The target is gamma-glutamylaminecyclotransferase.

Target sequence: MAHVFVYGTLKRGQPNHKVMLDGAHGSAVFRGRGRTAEPYPLVIAGEYNIPRLLQLPGRGRCVAGEIYEVDEKMLRFLDDFEGCPDLYQRTAVRVRVLEWEGGARPGDSLRCFVYSTATYAPEWVHLPYHDSYDSEGAHGLRYHPREAR

Starting minibinder sequence: MVEKIARMSPASFAWFLMNAIELRRYLREQRRAGLETGRERRQARLFLDSRAVRRAVLRAARRHGIDASAFQ

All structures and changes in binding described here are computed predictions, not laboratory measurements.

The first swap is Glu22→Asp, in the binder's second helix. Glu22 lies against target Gly46 and Tyr48, hydrogen-bonds to the backbone of Glu47 and Tyr48, and forms a salt bridge with Arg52. Predicted affinity increases sharply, and this variant becomes the working design. Asp22 keeps all of these except the Tyr48 backbone bond and remains near the like charge of Glu47, while binder Ile21 now meets Tyr48. The shorter acid may let the helix settle closer.

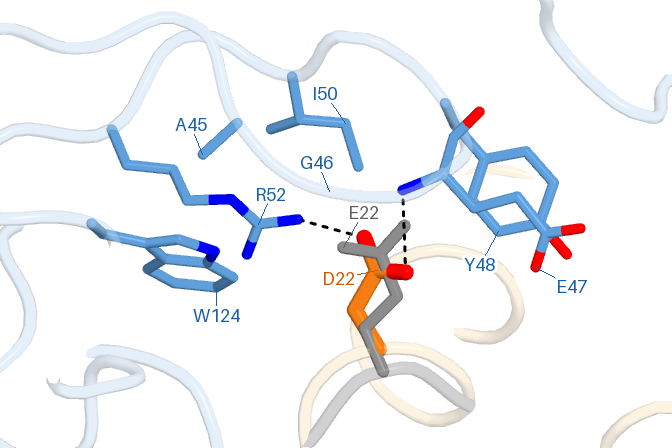
Glu22→Asp, with the old side chain in gray, the new one in orange, and target residues including Glu47, Tyr48 and Arg52 in blue. In every panel, a dashed line is a polar contact in that particular model; some don't hold up in repeat predictions, and the text doesn't count them.

Trp15→Tyr alters a second-helix residue that nestles among target Thr9, Ile50, Phe81, Tyr88 and Tyr143 and hydrogen-bonds to Glu82. The swap is predicted to be tolerated, with no clear gain, so Trp15 stays. Tyrosine retains Phe81, Tyr143 and the Glu82 bond, suggesting that a large ring with a hydrogen-bond donor covers the essentials.

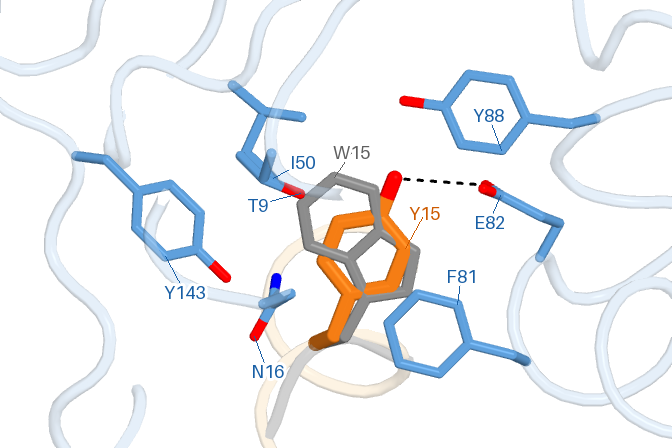
Trp15→Tyr among target Phe81, Glu82 and Tyr143.

In Leu23→Asp/Phe47→Arg, the original leucine, on the second helix, touches target Leu87 and Thr119, and the phenylalanine, on the third, touches Asp86. Predicted affinity decreases steeply. Arg47 forms a salt bridge with Asp86, while Asp23 keeps only Leu87. Placing a charge against that leucine is probably costly, but the two swaps cannot be separated.

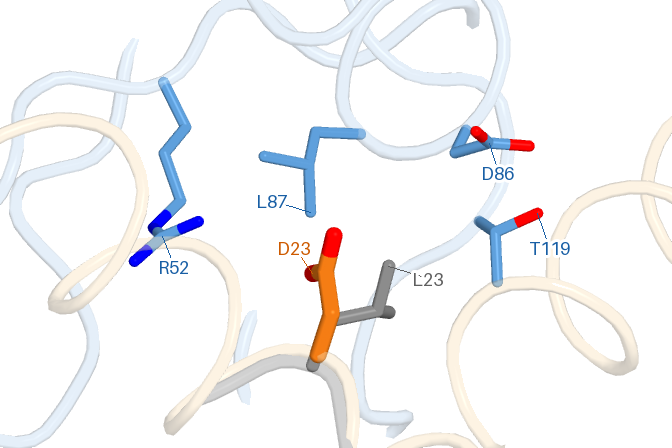
Leu23→Asp beside target Asp86, Leu87 and Thr119.

On the first helix, Lys4→Arg replaces the salt-bridge partner of target Asp80. This is predicted to be damaging. Arg4 makes the same bridge, and binder Met1 loses touch with Asp80, a small difference that does not clearly explain the result.

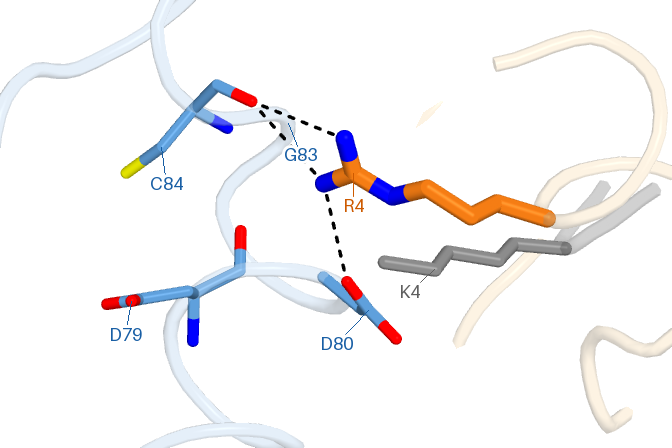
Lys4→Arg near target Asp80 and Gly83.

Trp15→Val puts a small branched side chain where the indole spans target Ile50, Phe81 and Tyr143 and bonds to Glu82. A large decrease in predicted affinity follows, and the binder cannot be placed reliably. Valine presumably neither fills the site nor offers Glu82 a partner.

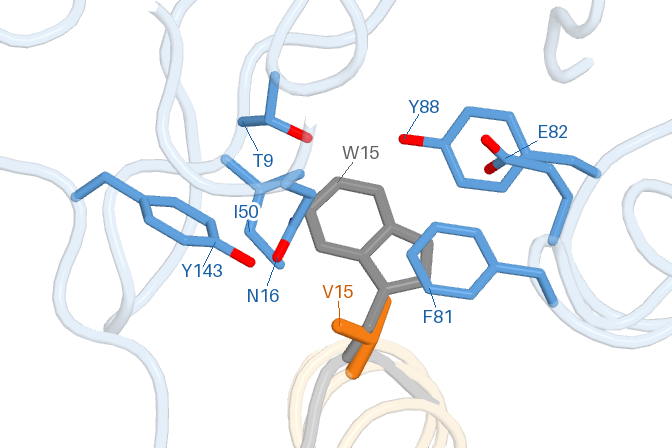
Trp15→Val with target Ile50, Phe81, Glu82 and Tyr143.

Leu23→Phe enlarges the side chain facing target Leu87 and Thr119. Predicted affinity is essentially unchanged, and Leu23 is kept. Phe23 touches only Leu87, while binder Tyr26 picks up Thr119. Binder Met1 and Phe16 shed the same contacts as in the Asp23/Arg47 variant, so the new charges are the likelier cause of that earlier drop.

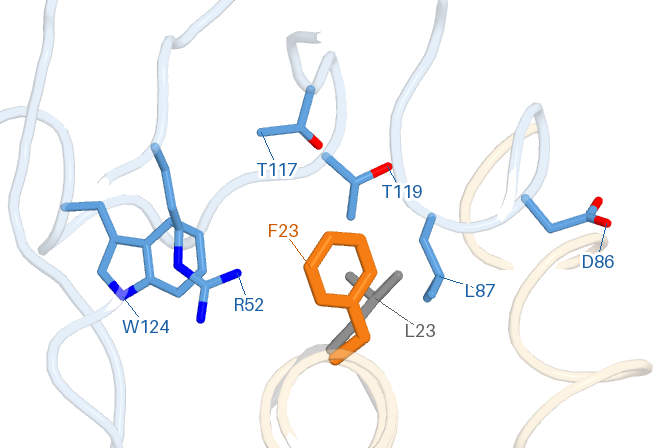
Leu23→Phe facing target Leu87 and Thr119.

The next variant is Asp22→Leu/Arg41→Tyr. Asp22 engages target Arg52 and the Glu47 backbone, while Arg41, on the third helix, bonds to the Ala118 backbone and leans on Thr119. The pair is predicted to be severely damaging, and no trustworthy complex emerges. Losing the acid's polar bonds is a plausible cause, though Tyr41 may contribute.

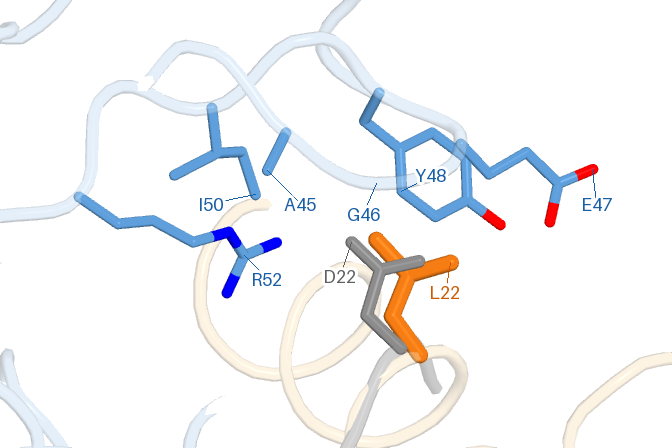
Asp22→Leu, overlaid on the earlier design's pose, with target Glu47, Tyr48 and Arg52.

Asp22→Arg reverses the charge that sits near target Glu47 and pairs with Arg52. Predicted affinity decreases greatly, again without a dependable structure. Pairing with Arg52 and accepting a backbone hydrogen bond seem to matter more than relieving any repulsion from Glu47.

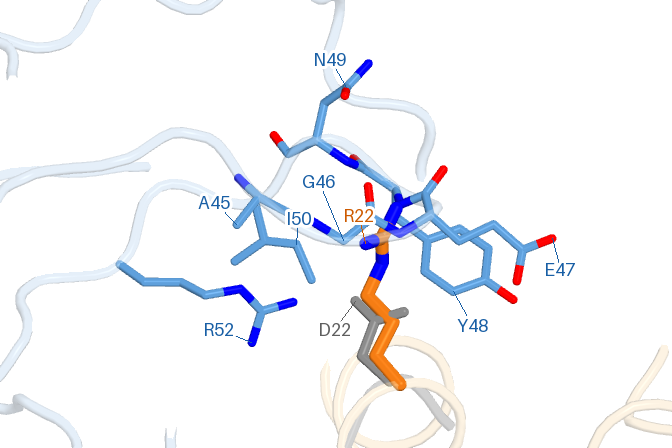
Asp22→Arg, superimposed on the earlier design's pose, near target Glu47 and Arg52.

Trp15→Phe keeps an aromatic ring in the site lined by target Phe81 and Tyr143 but removes the donor to Glu82. It is predicted to be highly damaging. Phe15 reaches only Ile50 and Phe81. Because tyrosine differs by just a hydroxyl, that group's added reach and bond to Glu82 probably account for the gap.

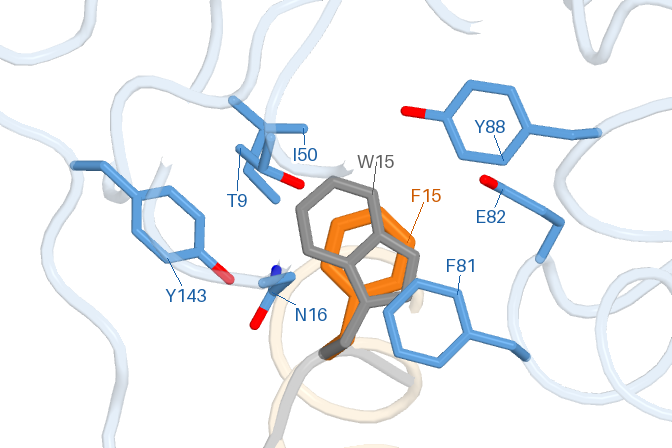
Trp15→Phe amid target Ile50, Phe81, Glu82 and Tyr143.

Ile21→Tyr changes a second-helix residue resting on target Tyr48. Predicted affinity decreases. Tyr21 keeps Tyr48 and adds Arg146, while binder Phe16 parts from target Gly83. The bulkier ring may nudge the helix, but the contacts give no firm explanation.

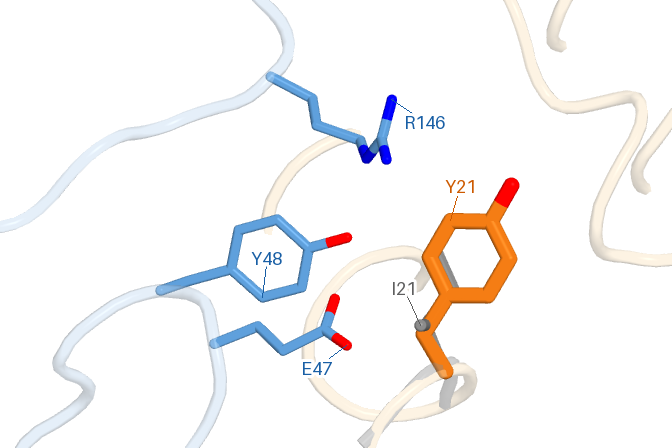
Ile21→Tyr next to target Tyr48 and Arg146.

Ala70→Asn lies in the binder's terminal loop, where alanine only grazes target Tyr48. Predicted affinity holds about level, and the swap is not adopted. Asn70 merely brushes Glu47, Tyr48 and Arg146, so the position is probably too peripheral to matter much.

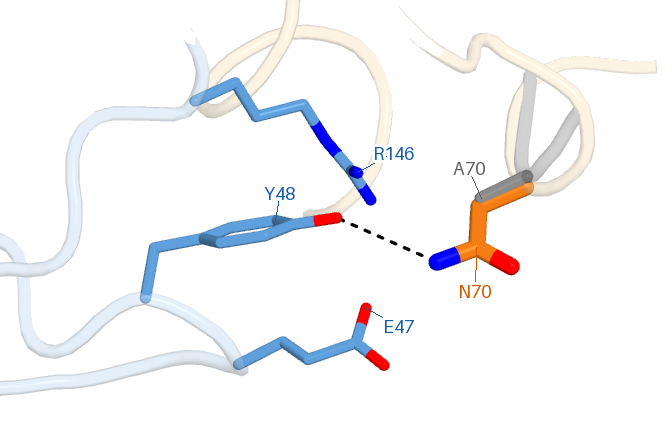
Ala70→Asn with target Glu47, Tyr48 and Arg146.

Ala11→Phe/Glu29→Arg alters opposite ends of the second helix. Ala11 has only glancing contact with target Lys18, Phe81 and Glu147, and Glu29 has no lasting partner. The variant is predicted to be advantageous and becomes the working design. Phe11 fits against target Asn16, Lys18, Val19 and Phe81, and Arg29 forms a salt bridge with Glu123, although binder Met1, Ala44 and Ile66 give up contacts. Added burial, the new charge pair, or both could be responsible.

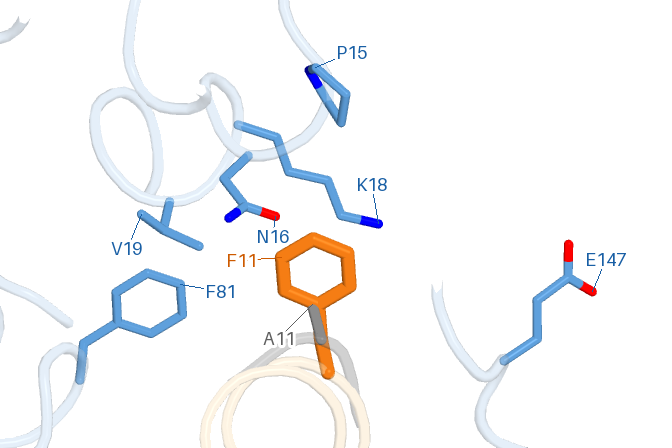
Ala11→Phe beside target Asn16, Lys18, Val19 and Phe81.

On this background, Trp15→Arg replaces a ring that touches target Thr9, Ile50, Phe81 and Tyr143 and bonds to Glu82. Predicted affinity decreases. Arg15 keeps Phe81 and forms a salt bridge with Glu82, and binder Arg7 pairs with target Asp80. The long, charged side chain appears to compensate only partly for the lost aromatic surface.

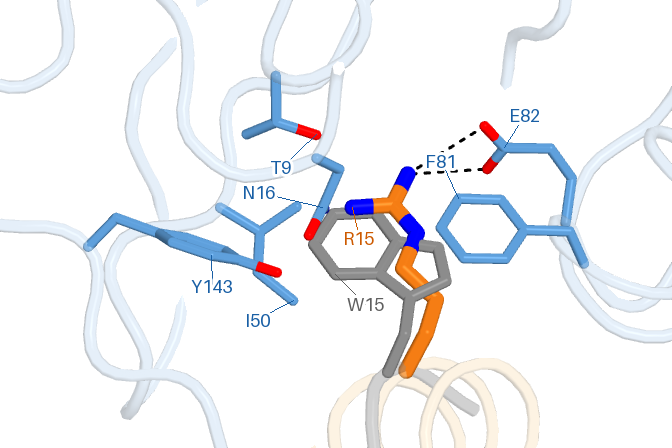
Trp15→Arg near target Phe81, Glu82 and Tyr143.

Trp15→His puts a smaller ring in the same site between target Phe81, Glu82 and Tyr143. The decrease in predicted affinity is large. His15 still bonds to Glu82 but otherwise meets only Phe81, which suggests that the hydrogen bond is insufficient without the bulk to fill the site.

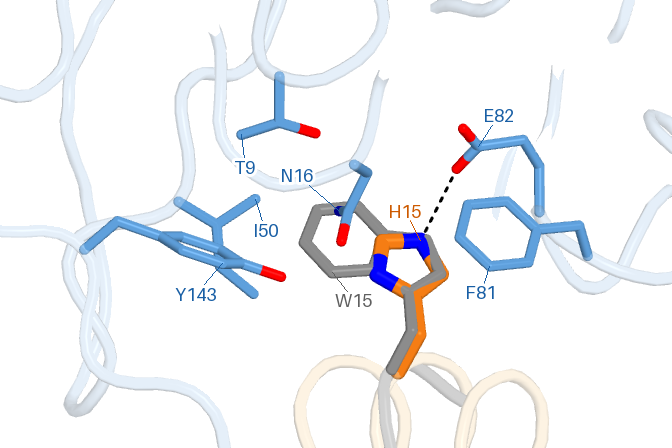
Trp15→His among target Thr9, Ile50, Phe81 and Glu82.

Lys4→Thr/Leu17→Phe changes the lysine bridging to target Asp80 and a second-helix leucine that skims Arg146. Together they are predicted to be damaging. Thr4 touches Asp80 without a salt bridge, Phe17 lies against Arg146, and binder Ile21 leaves target Tyr48. The missing charge pair may be to blame, but neither swap is tested alone.

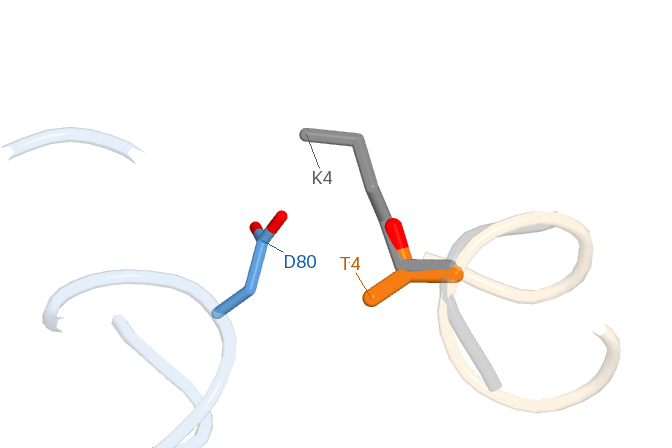
Lys4→Thr opposite target Asp80.

Tyr26→His shrinks a second-helix ring that lies along target Tyr120, Ala121 and Pro122. Predicted affinity increases, and His26 joins the working design. It keeps Tyr120 and Ala121 but not Pro122. Among other shifts, binder Asn19 gains contact with target Leu87 and binder Asp22 presses against Arg52, while contacts to target Gly83 lapse. The smaller ring may allow the middle of the helix to seat better.

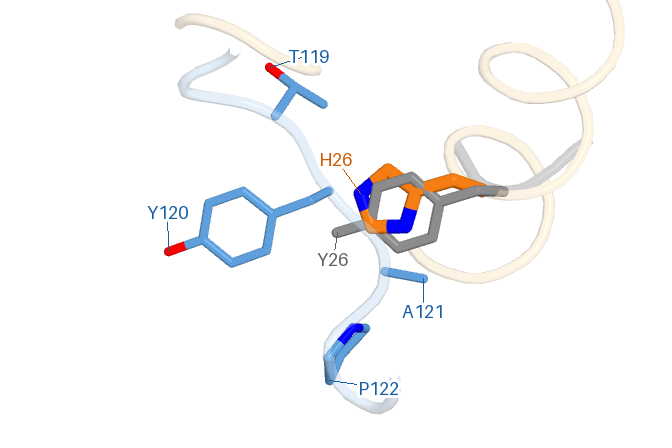
Tyr26→His along target Tyr120, Ala121 and Pro122.

In Phe11→Glu/Asn19→Arg, the phenylalanine covers target Asn16, Lys18, Val19 and Phe81, and the mid-helix asparagine hydrogen-bonds to Arg52 and Tyr88. The combination is predicted to be damaging. Glu11 scarcely reaches Lys18, and Arg19 trades the asparagine's bonds for a Glu82 salt bridge and bonds to the Phe81 and Glu82 backbone. These gains apparently fail to offset the losses, though each swap's share is unknown.

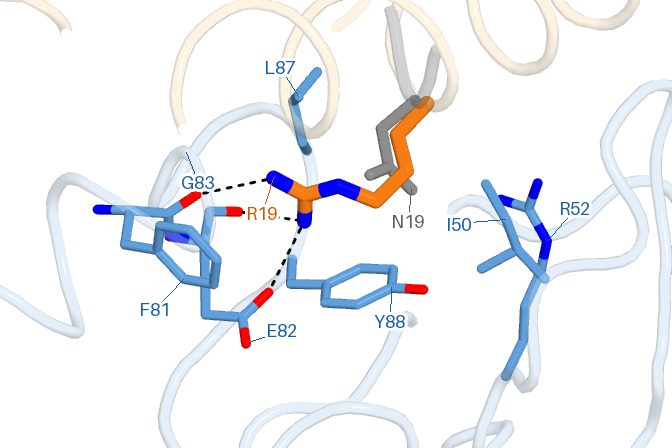
Asn19→Arg with target Arg52, Phe81, Glu82 and Tyr88.

Lys4→Gln/Asp22→Ile changes the lysine paired with target Asp80 and the aspartate that engages target Arg52 and the Glu47 backbone. Predicted affinity decreases sharply, and the binder's placement becomes uncertain. The result resembles those of the other variants lacking an acid at position 22, which points to Ile22, although Gln4 may add to the loss.

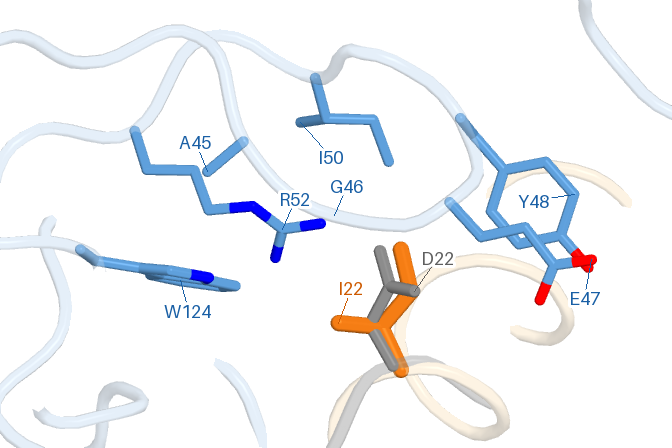
Asp22→Ile, laid over the earlier design's pose, with target Glu47, Tyr48 and Arg52.

Phe16→Val trims a second-helix residue that touches target Leu87. It is predicted to be tolerated without benefit, so Phe16 remains. Val16 still meets Leu87, and a smaller hydrophobic group seems to be enough here.

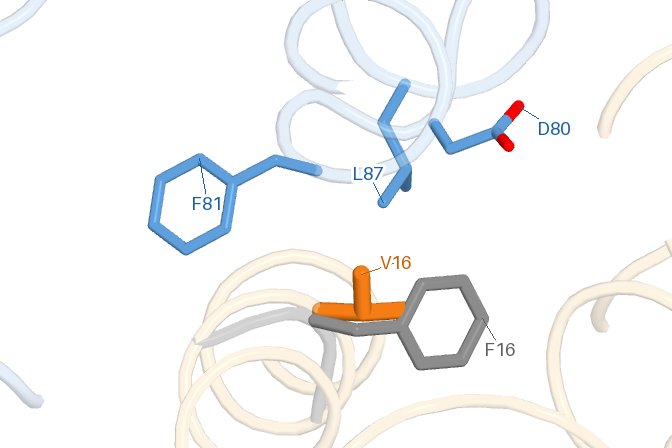
Phe16→Val near target Asp80, Phe81 and Leu87.

The best design overall carries Ala11→Phe/Glu22→Asp/Tyr26→His/Glu29→Arg. Its predicted affinity is far above that of the starting design, and its interface is modelled with confidence.

Final minibinder sequence: MVEKIARMSPFSFAWFLMNAIDLRRHLRRQRRAGLETGRERRQARLFLDSRAVRRAVLRAARRHGIDASAFQ

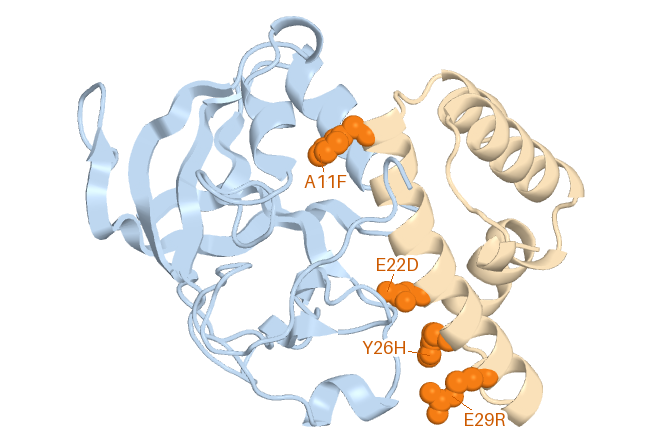
The final complex, with the target in pale blue, the binder in pale orange, and the side chains that differ from the start as orange spheres.

The predictions favor a binder whose second helix carries the interface, anchored at positions 15 and 22. Position 15 calls for a large aromatic side chain that reaches target Phe81 and Tyr143 and donates a hydrogen bond to Glu82. Tryptophan and tyrosine both serve, whereas arginine lowers predicted affinity, and valine, phenylalanine and histidine lower it greatly. Position 22 calls for an acid, preferably aspartate, to engage target Arg52 and the Glu47 backbone. Every variant with a hydrophobic or positive residue there fares far worse.

Around these anchors, the predictions favor histidine over tyrosine at binder position 26, isoleucine over tyrosine at 21, and lysine at 4, opposite target Asp80, where even arginine falls short. Binder Phe11, against target Val19 and Phe81, and binder Arg29, bridging to target Glu123, are favored as a pair. Binder Asn19, bonded to target Arg52 and Tyr88, seems worth keeping, though its replacement is only tested alongside another swap. Positions 16 and 23, facing target Leu87, accept hydrophobic side chains of different sizes, while the charged combination Asp23/Arg47 is one to avoid.